# Side-chain changes in a minibinder against a CopG-like ribbon-helix-helix protein

The surface covered on this CopG-like ribbon-helix-helix domain-containing protein consisted of a β-strand, rich in basic and hydrophobic residues, and the helices beside it. A 94-residue minibinder paired a strand of its own with the target's and laid helices over the neighboring surface.

Target sequence: MSSKKKFLLRLDPDLYQDLEKWAADEFRSVNAQIEFILRSSVSKHRKPQQSKGKQHTEGDLEDLK

Starting binder: MNLSLEEGALEVVRKAEKYKKLLPPGRSVEIVVEVDEEEFSPYEISFGIAALAYLLLENNGGKASPQAYYNIGEILEENPEGYKELLKEVEESQ

Here is the predicted structure of the unmutated complex.
């Protein structure tokens, strides 16, 4: 048993087509594009602040009124 | 509207939760993705999935149907530890 975890992404067919176009534009396979986006997104969010620190600055209590 | 990536991911989670309860199951395309559990916590995996969905929806001009959100909700439910943490953030960010 390795440390790797496998997930099945279940995408709407229209969304999958959009992902295919994006991957092709980036010269990646679909799977490679997904992995790239996941790593990039998590890397940008690496500090798991969980809204604690940012909530003090951006505590909008009226967001969707 | 340009939300931050974090805000966009939370919006996807909120919509996925809503549409999971409103829509019947639909068709999906399955893609296997591998992640290293030593590199990513359950929260980070679920956040990454939501962020991926957000980027797809925004980069394609918001053309995603409610069914796309339903399908994202199914994926998030397969990762319940991270999903619960994301749901807490959604509740707090109203």
């Amino acid at each position: 048993m390795s440390s790797k975890k496998k997930f099945l992404l279940r995408l709407d067919p229209d969304l999958y087509q959009d992902l295919e176009k994006w991957a092709a534009d980036e010269f990646r396979s679909v799977n490679a594009q997904i992995e790239f986006i996941l790593r990039s997104s998590v890397s940008k969010h690496r500090k798991p602040q969980q809204s604690k620190g940012k909530q003090h600055t951006e505590g909008d209590l009226e967001d969707l009124k | 509207m340009n939300l931050s990536l974090e805000e966009g991911a939370l919006e996807v989670v909120r919509k996925a939760e809503k549409y999971k309860k409103l829509l019947p199951p639909g068709r999906s395309v399955e893609i296997v993705v591998e992640v290293d559990e030593e590199e990513f916590s359950p929260y980070e995996i679920s956040f990454g999935i939501a962020a991926l969905a957000y980027l797809l929806l925004e980069n394609n001009g918001g053309k995603a149907s409610p069914q796309a959100y339903y399908n994202i909700g199914e994926i998030l439910e397969e990762n319940p530890e991270g999903y619960k943490e994301l749901l807490k953030e959604v509740e707090e960010s109203q």

All structures and outcomes here came from computer prediction and assessment of the interface, not from measurement. Each variant was built on and compared with the parent sequence, meaning the best design up to that point. Changed positions always belong to the binder.

## L to K at position 52

L52, in the binder's second helix, rested against target I37 and L38. The change was predicted to be harmful. No reliable binding pose emerged, probably because lysine brought a charge into a hydrophobic patch.

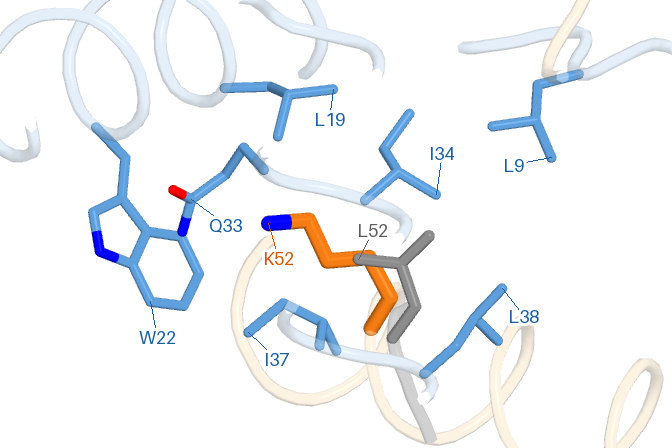
L to K at position 52 near target I37 and L38, with the old side chain gray, the new one orange and target residues blue. In every panel, a dashed line is a polar contact in that particular model; some don't hold up in repeat predictions, and the text doesn't count them.

## I to V at position 45, S to E at position 93

Binder I45 touched target F7, while S93 had no stable target contact. Predicted affinity stayed about the same. Valine still reached F7, so the smaller side chain apparently sufficed.

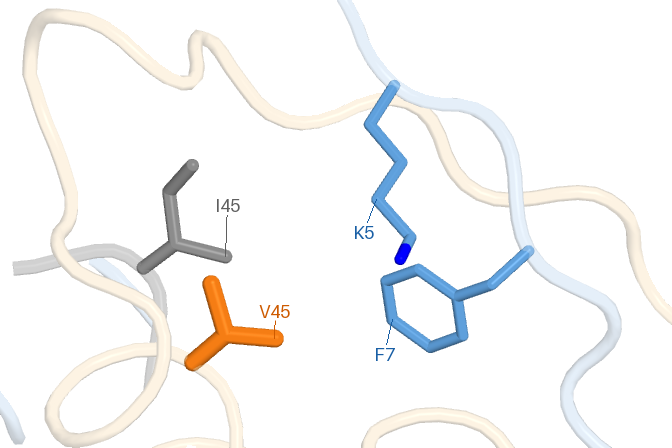
I to V at position 45, with target K5 and F7.

## L to E at position 5, E to L at position 30

Binder L5 lay against target S41, and E30, on the binder's strand, formed a salt bridge with target R10. This variant came out behind in the prediction, with no dependable pose. Losing the salt bridge was a plausible cause, but the two effects could not be separated.

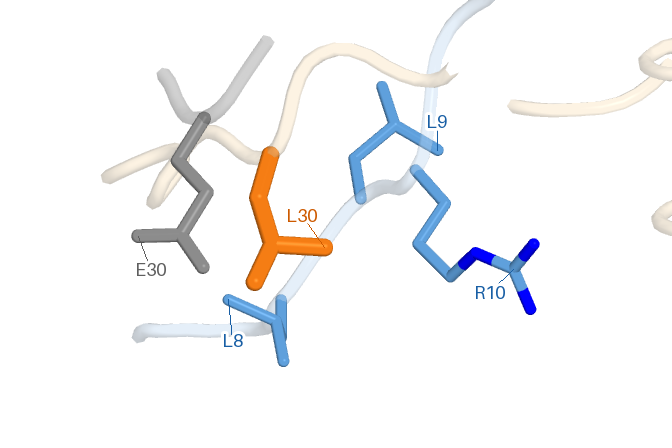
E to L at position 30, with target L8, L9 and R10.

## L to T at position 5

Here the first-helix leucine touching target S41 was replaced alone, and the change was predicted to be harmless. Threonine only grazed S41, suggesting that close packing there mattered little.

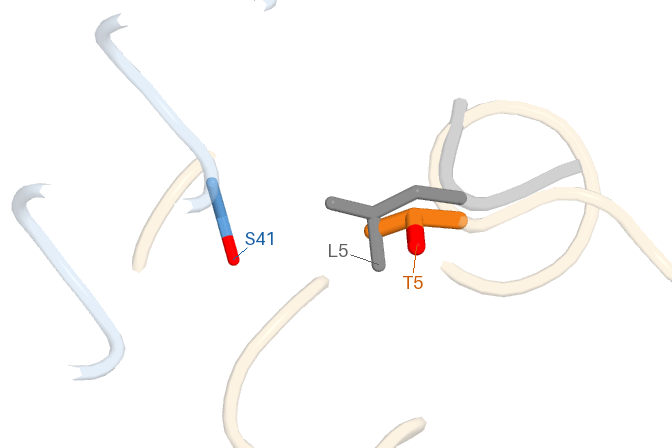
L to T at position 5 beside target S41, with the old binder overlaid on the new pose.

## R to E at position 27, S to E at position 93

Binder R27, in a loop, brushed target P13, and S93 had no lasting partner on the target. The variant scored level with the parent sequence. Both glutamates remained peripheral, which probably explained the tolerance for added charge.

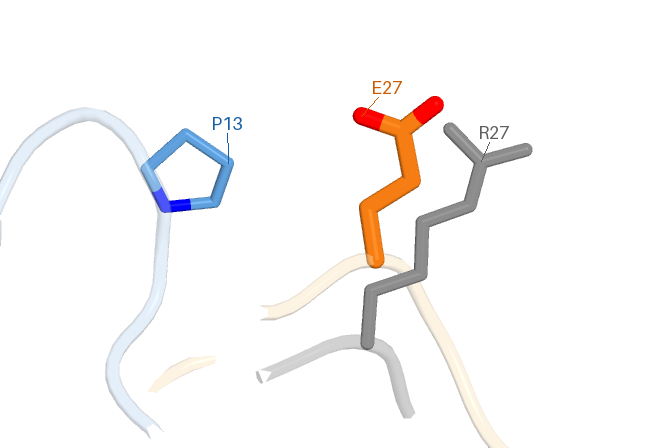
R to E at position 27, with target P13.

## V to P at position 32, N to R at position 59

Binder V32 contacted target K6 and L8, with a backbone hydrogen bond to target N31, while binder N59 hardly reached target W22. Predicted affinity rose, and this variant became the parent sequence.

Proline kept the L8 and N31 contacts, arginine settled against W22, and binder E37 gained contacts with target S3 and K4. Arginine may have suited the aromatic ring, and proline may have stiffened the backbone, but neither was tested alone.

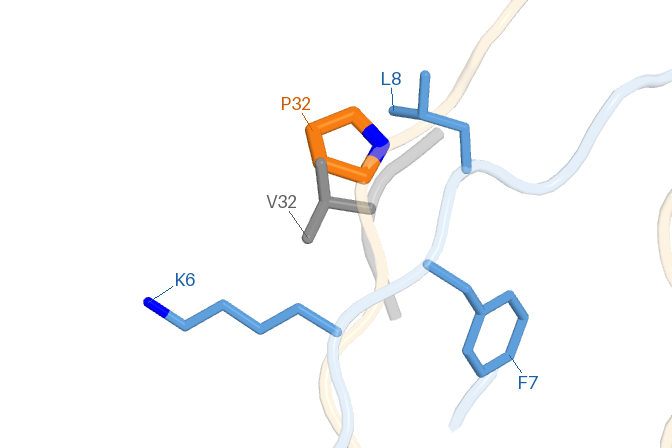
V to P at position 32, with target K6, F7 and L8.

## I to L at position 31, N to Q at position 79

Binder I31 paired its backbone with target L9 and nestled among target L9, L11, Y16, V30 and I34. Binder N79 touched target K5. Together the changes were predicted to be harmless. Leucine kept the backbone bond and the Y16 and I34 contacts, while glutamine hydrogen-bonded to K5 and reached target F7, perhaps offsetting the lost packing.

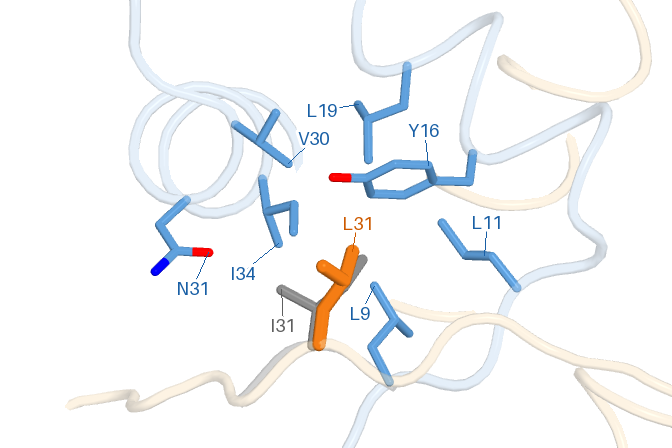
I to L at position 31, with target L9, Y16 and I34.

## L to K at position 52, Q to A at position 67

Binder L52 now touched target L9, I37 and L38, and binder Q67 skimmed target D12. The variant was far inferior by the score and gave no trustworthy pose. Since lysine had already been unfavorable alone, a buried charge was the likeliest cause.

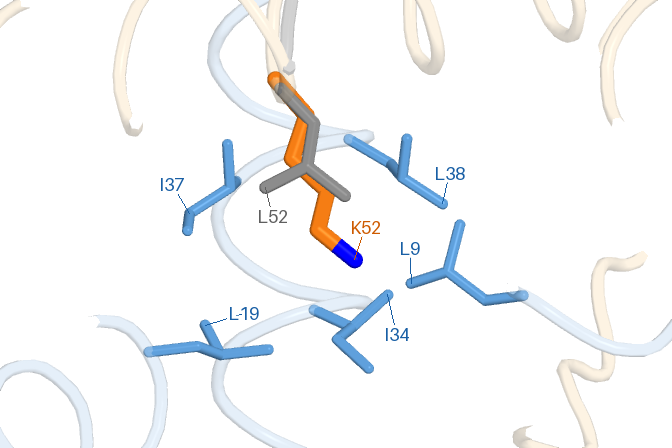
L to K at position 52 near target L9, I37 and L38, with the variant overlaid on the earlier design's pose.

## S to M at position 28, N to E at position 79

These binder loop residues contacted target R10 and K5, respectively. Predicted affinity hardly moved. Methionine stayed against R10, and glutamate added a salt bridge with K5, which may have gained little because water competes for charged groups.

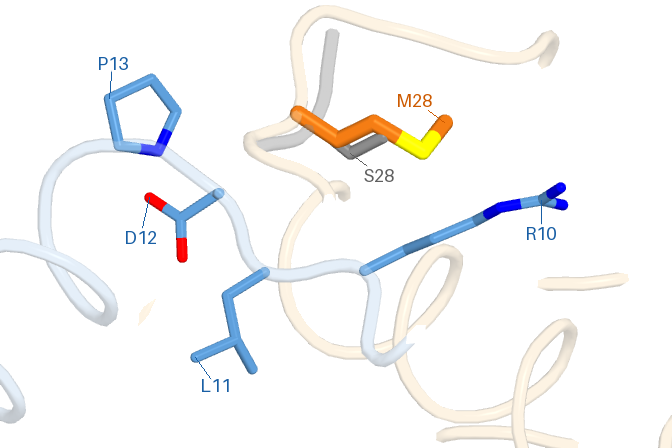
S to M at position 28, with target R10 through P13.

## I to V at position 31

Binder I31 sat in the hydrophobic cluster that included target L9, Y16 and I34. Shortening it left the prediction essentially unchanged. Like leucine, valine retained the backbone bond to L9 and packing against Y16 and I34, which appeared to be enough.

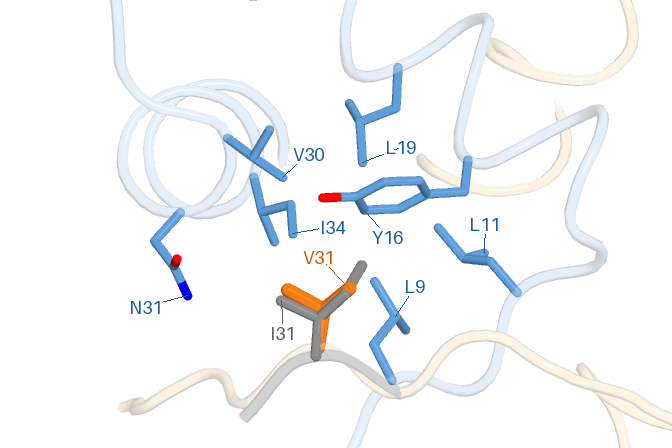
I to V at position 31, with target L9, Y16 and I34.

## V to W at position 29, E to Y at position 38

Binder V29 paired its backbone with target L11 and touched target P13 and Y16. Binder E38 only grazed target S3. The pair was predicted to destabilize the complex severely, and no pose could be assigned with confidence. Tryptophan may have crowded the strand pairing, though tyrosine could also have contributed.

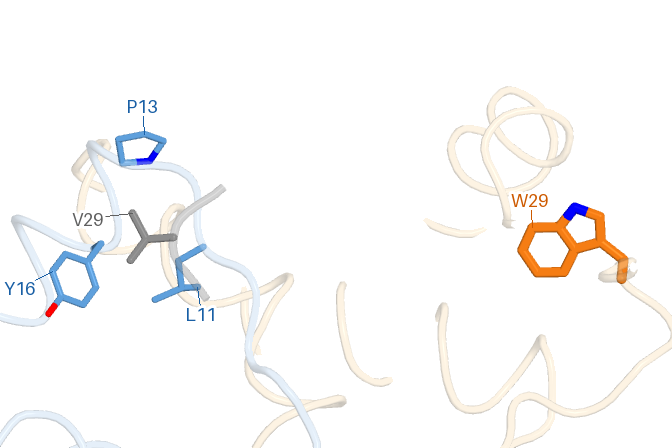
V to W at position 29 near target L11, P13 and Y16, with the variant overlaid on the earlier design's pose.

## I to T at position 75

I75, in the binder's third helix, lay against target F7, L9 and R10. The change was predicted to be helpful and was carried forward. Threonine still touched F7 and L9 and added a hydrogen bond to the R10 backbone. Its hydroxyl likely satisfied a polar group that isoleucine could only cover. Nearby, binder E30 gained contact with target L8, and binder E74 with target R10.

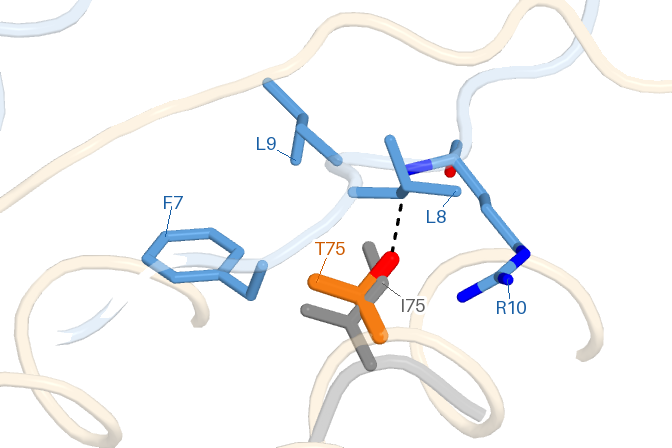
I to T at position 75, with target F7 through R10.

## L to F at position 57, S to D at position 65

Binder L57 leaned on target L15, and binder S65 brushed target D12. The variant came out even in the prediction. Phenylalanine kept the L15 contact, while aspartate sat near the like charge of D12. Either both effects were small or they cancelled.

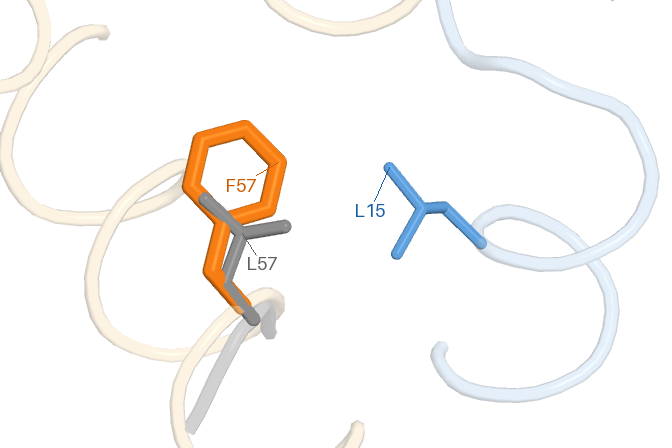
L to F at position 57, with target L15.

## S to A at position 28, N to D at position 79

Binder S28 now made only glancing contact with target R10 and L11, and binder N79 touched target K5. Predicted affinity held steady. Alanine rested on R10 and aspartate on K5, again suggesting that these loop positions were permissive.

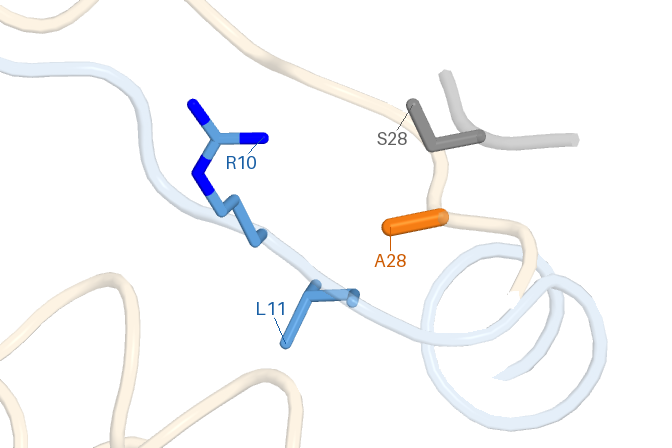
S to A at position 28, with target R10 and L11.

## M to S at position 1, L to I at position 57

Binder M1 made no consistent target contact, while L57 touched target L15. This variant came out far ahead in the prediction and became the parent sequence. Serine likewise found no steady partner, isoleucine still met L15, and binder Y43 lost its packing against target H45. These contacts did not explain the gain, and neither change could be credited alone.

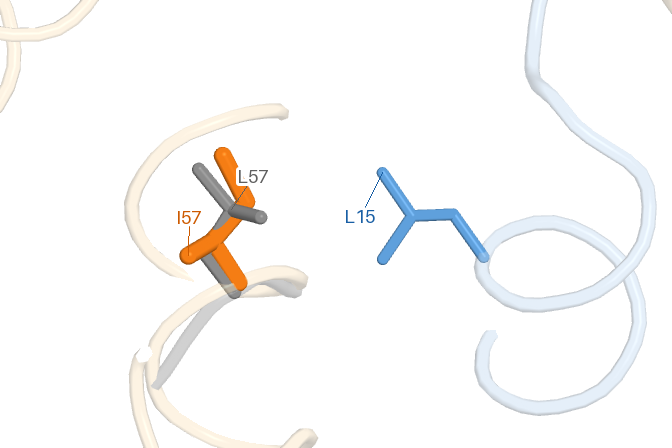
L to I at position 57, with target L15.

## K to L at position 15, R to P at position 27

Binder K15 had no regular target contact, and binder R27 skimmed target D12 and P13. The variant was neither superior nor inferior by the score, so the parent sequence stayed. Both new residues were as marginal as the old ones, probably leaving little to gain or lose.

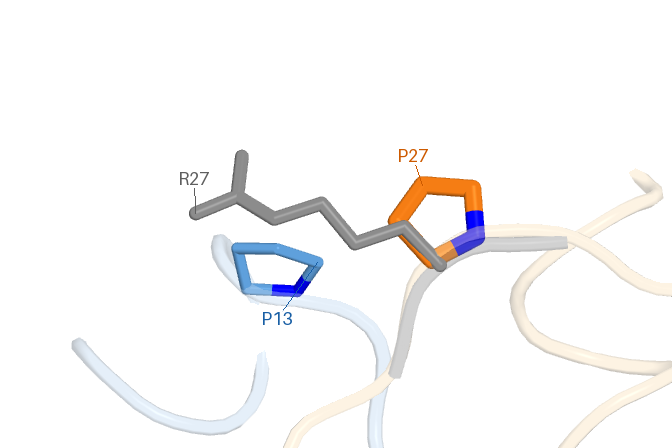
R to P at position 27, with target P13.

## The best design and what this target wants

The best design finished far ahead of the start in the prediction. It carried M to S at position 1, V to P at position 32, L to I at position 57, N to R at position 59 and I to T at position 75.

Final binder: SNLSLEEGALEVVRKAEKYKKLLPPGRSVEIPVEVDEEEFSPYEISFGIAALAYLLIERNGGKASPQAYYNIGETLEENPEGYKELLKEVEESQ

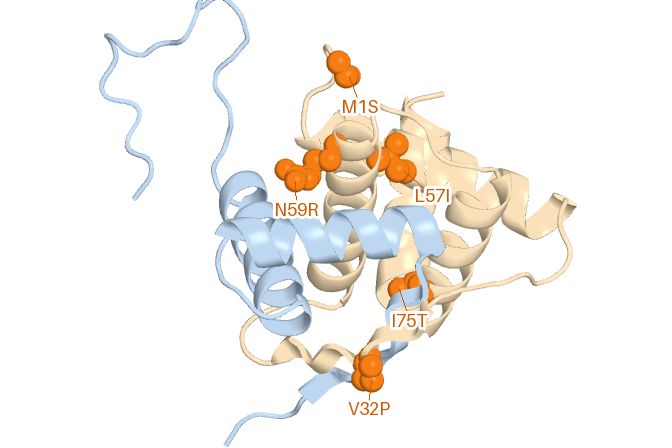
The final complex, with the target pale blue, the binder pale orange and side chains that differ from the start as orange spheres.

The predictions favored a binder strand whose positions 29, 31, 33 and 35 paired with the backbone of target L11, L9, F7 and K5 and carried compact hydrophobic side chains. On the binder's second helix, they favored leucine at position 52 against target I34, I37 and L38, with further nonpolar residues at positions 55 to 57 covering target L15, L19 and W22. Binder glutamates 30, 34, 39, 44 and 78 complemented the target's basic residues.

Threonine at position 75, combining packing with a hydrogen bond to the target backbone, was the only gain traced to a single change. Proline 32 with arginine 59, and serine 1 with isoleucine 57, were favored as pairs. Binder loop positions 27, 28 and 79 accepted varied side chains with little effect.

The clearest thing to avoid was lysine at position 52. Less certainly, because each came with a second change, the predictions also argued against a bulky ring at position 29 and against removing the acid at position 30.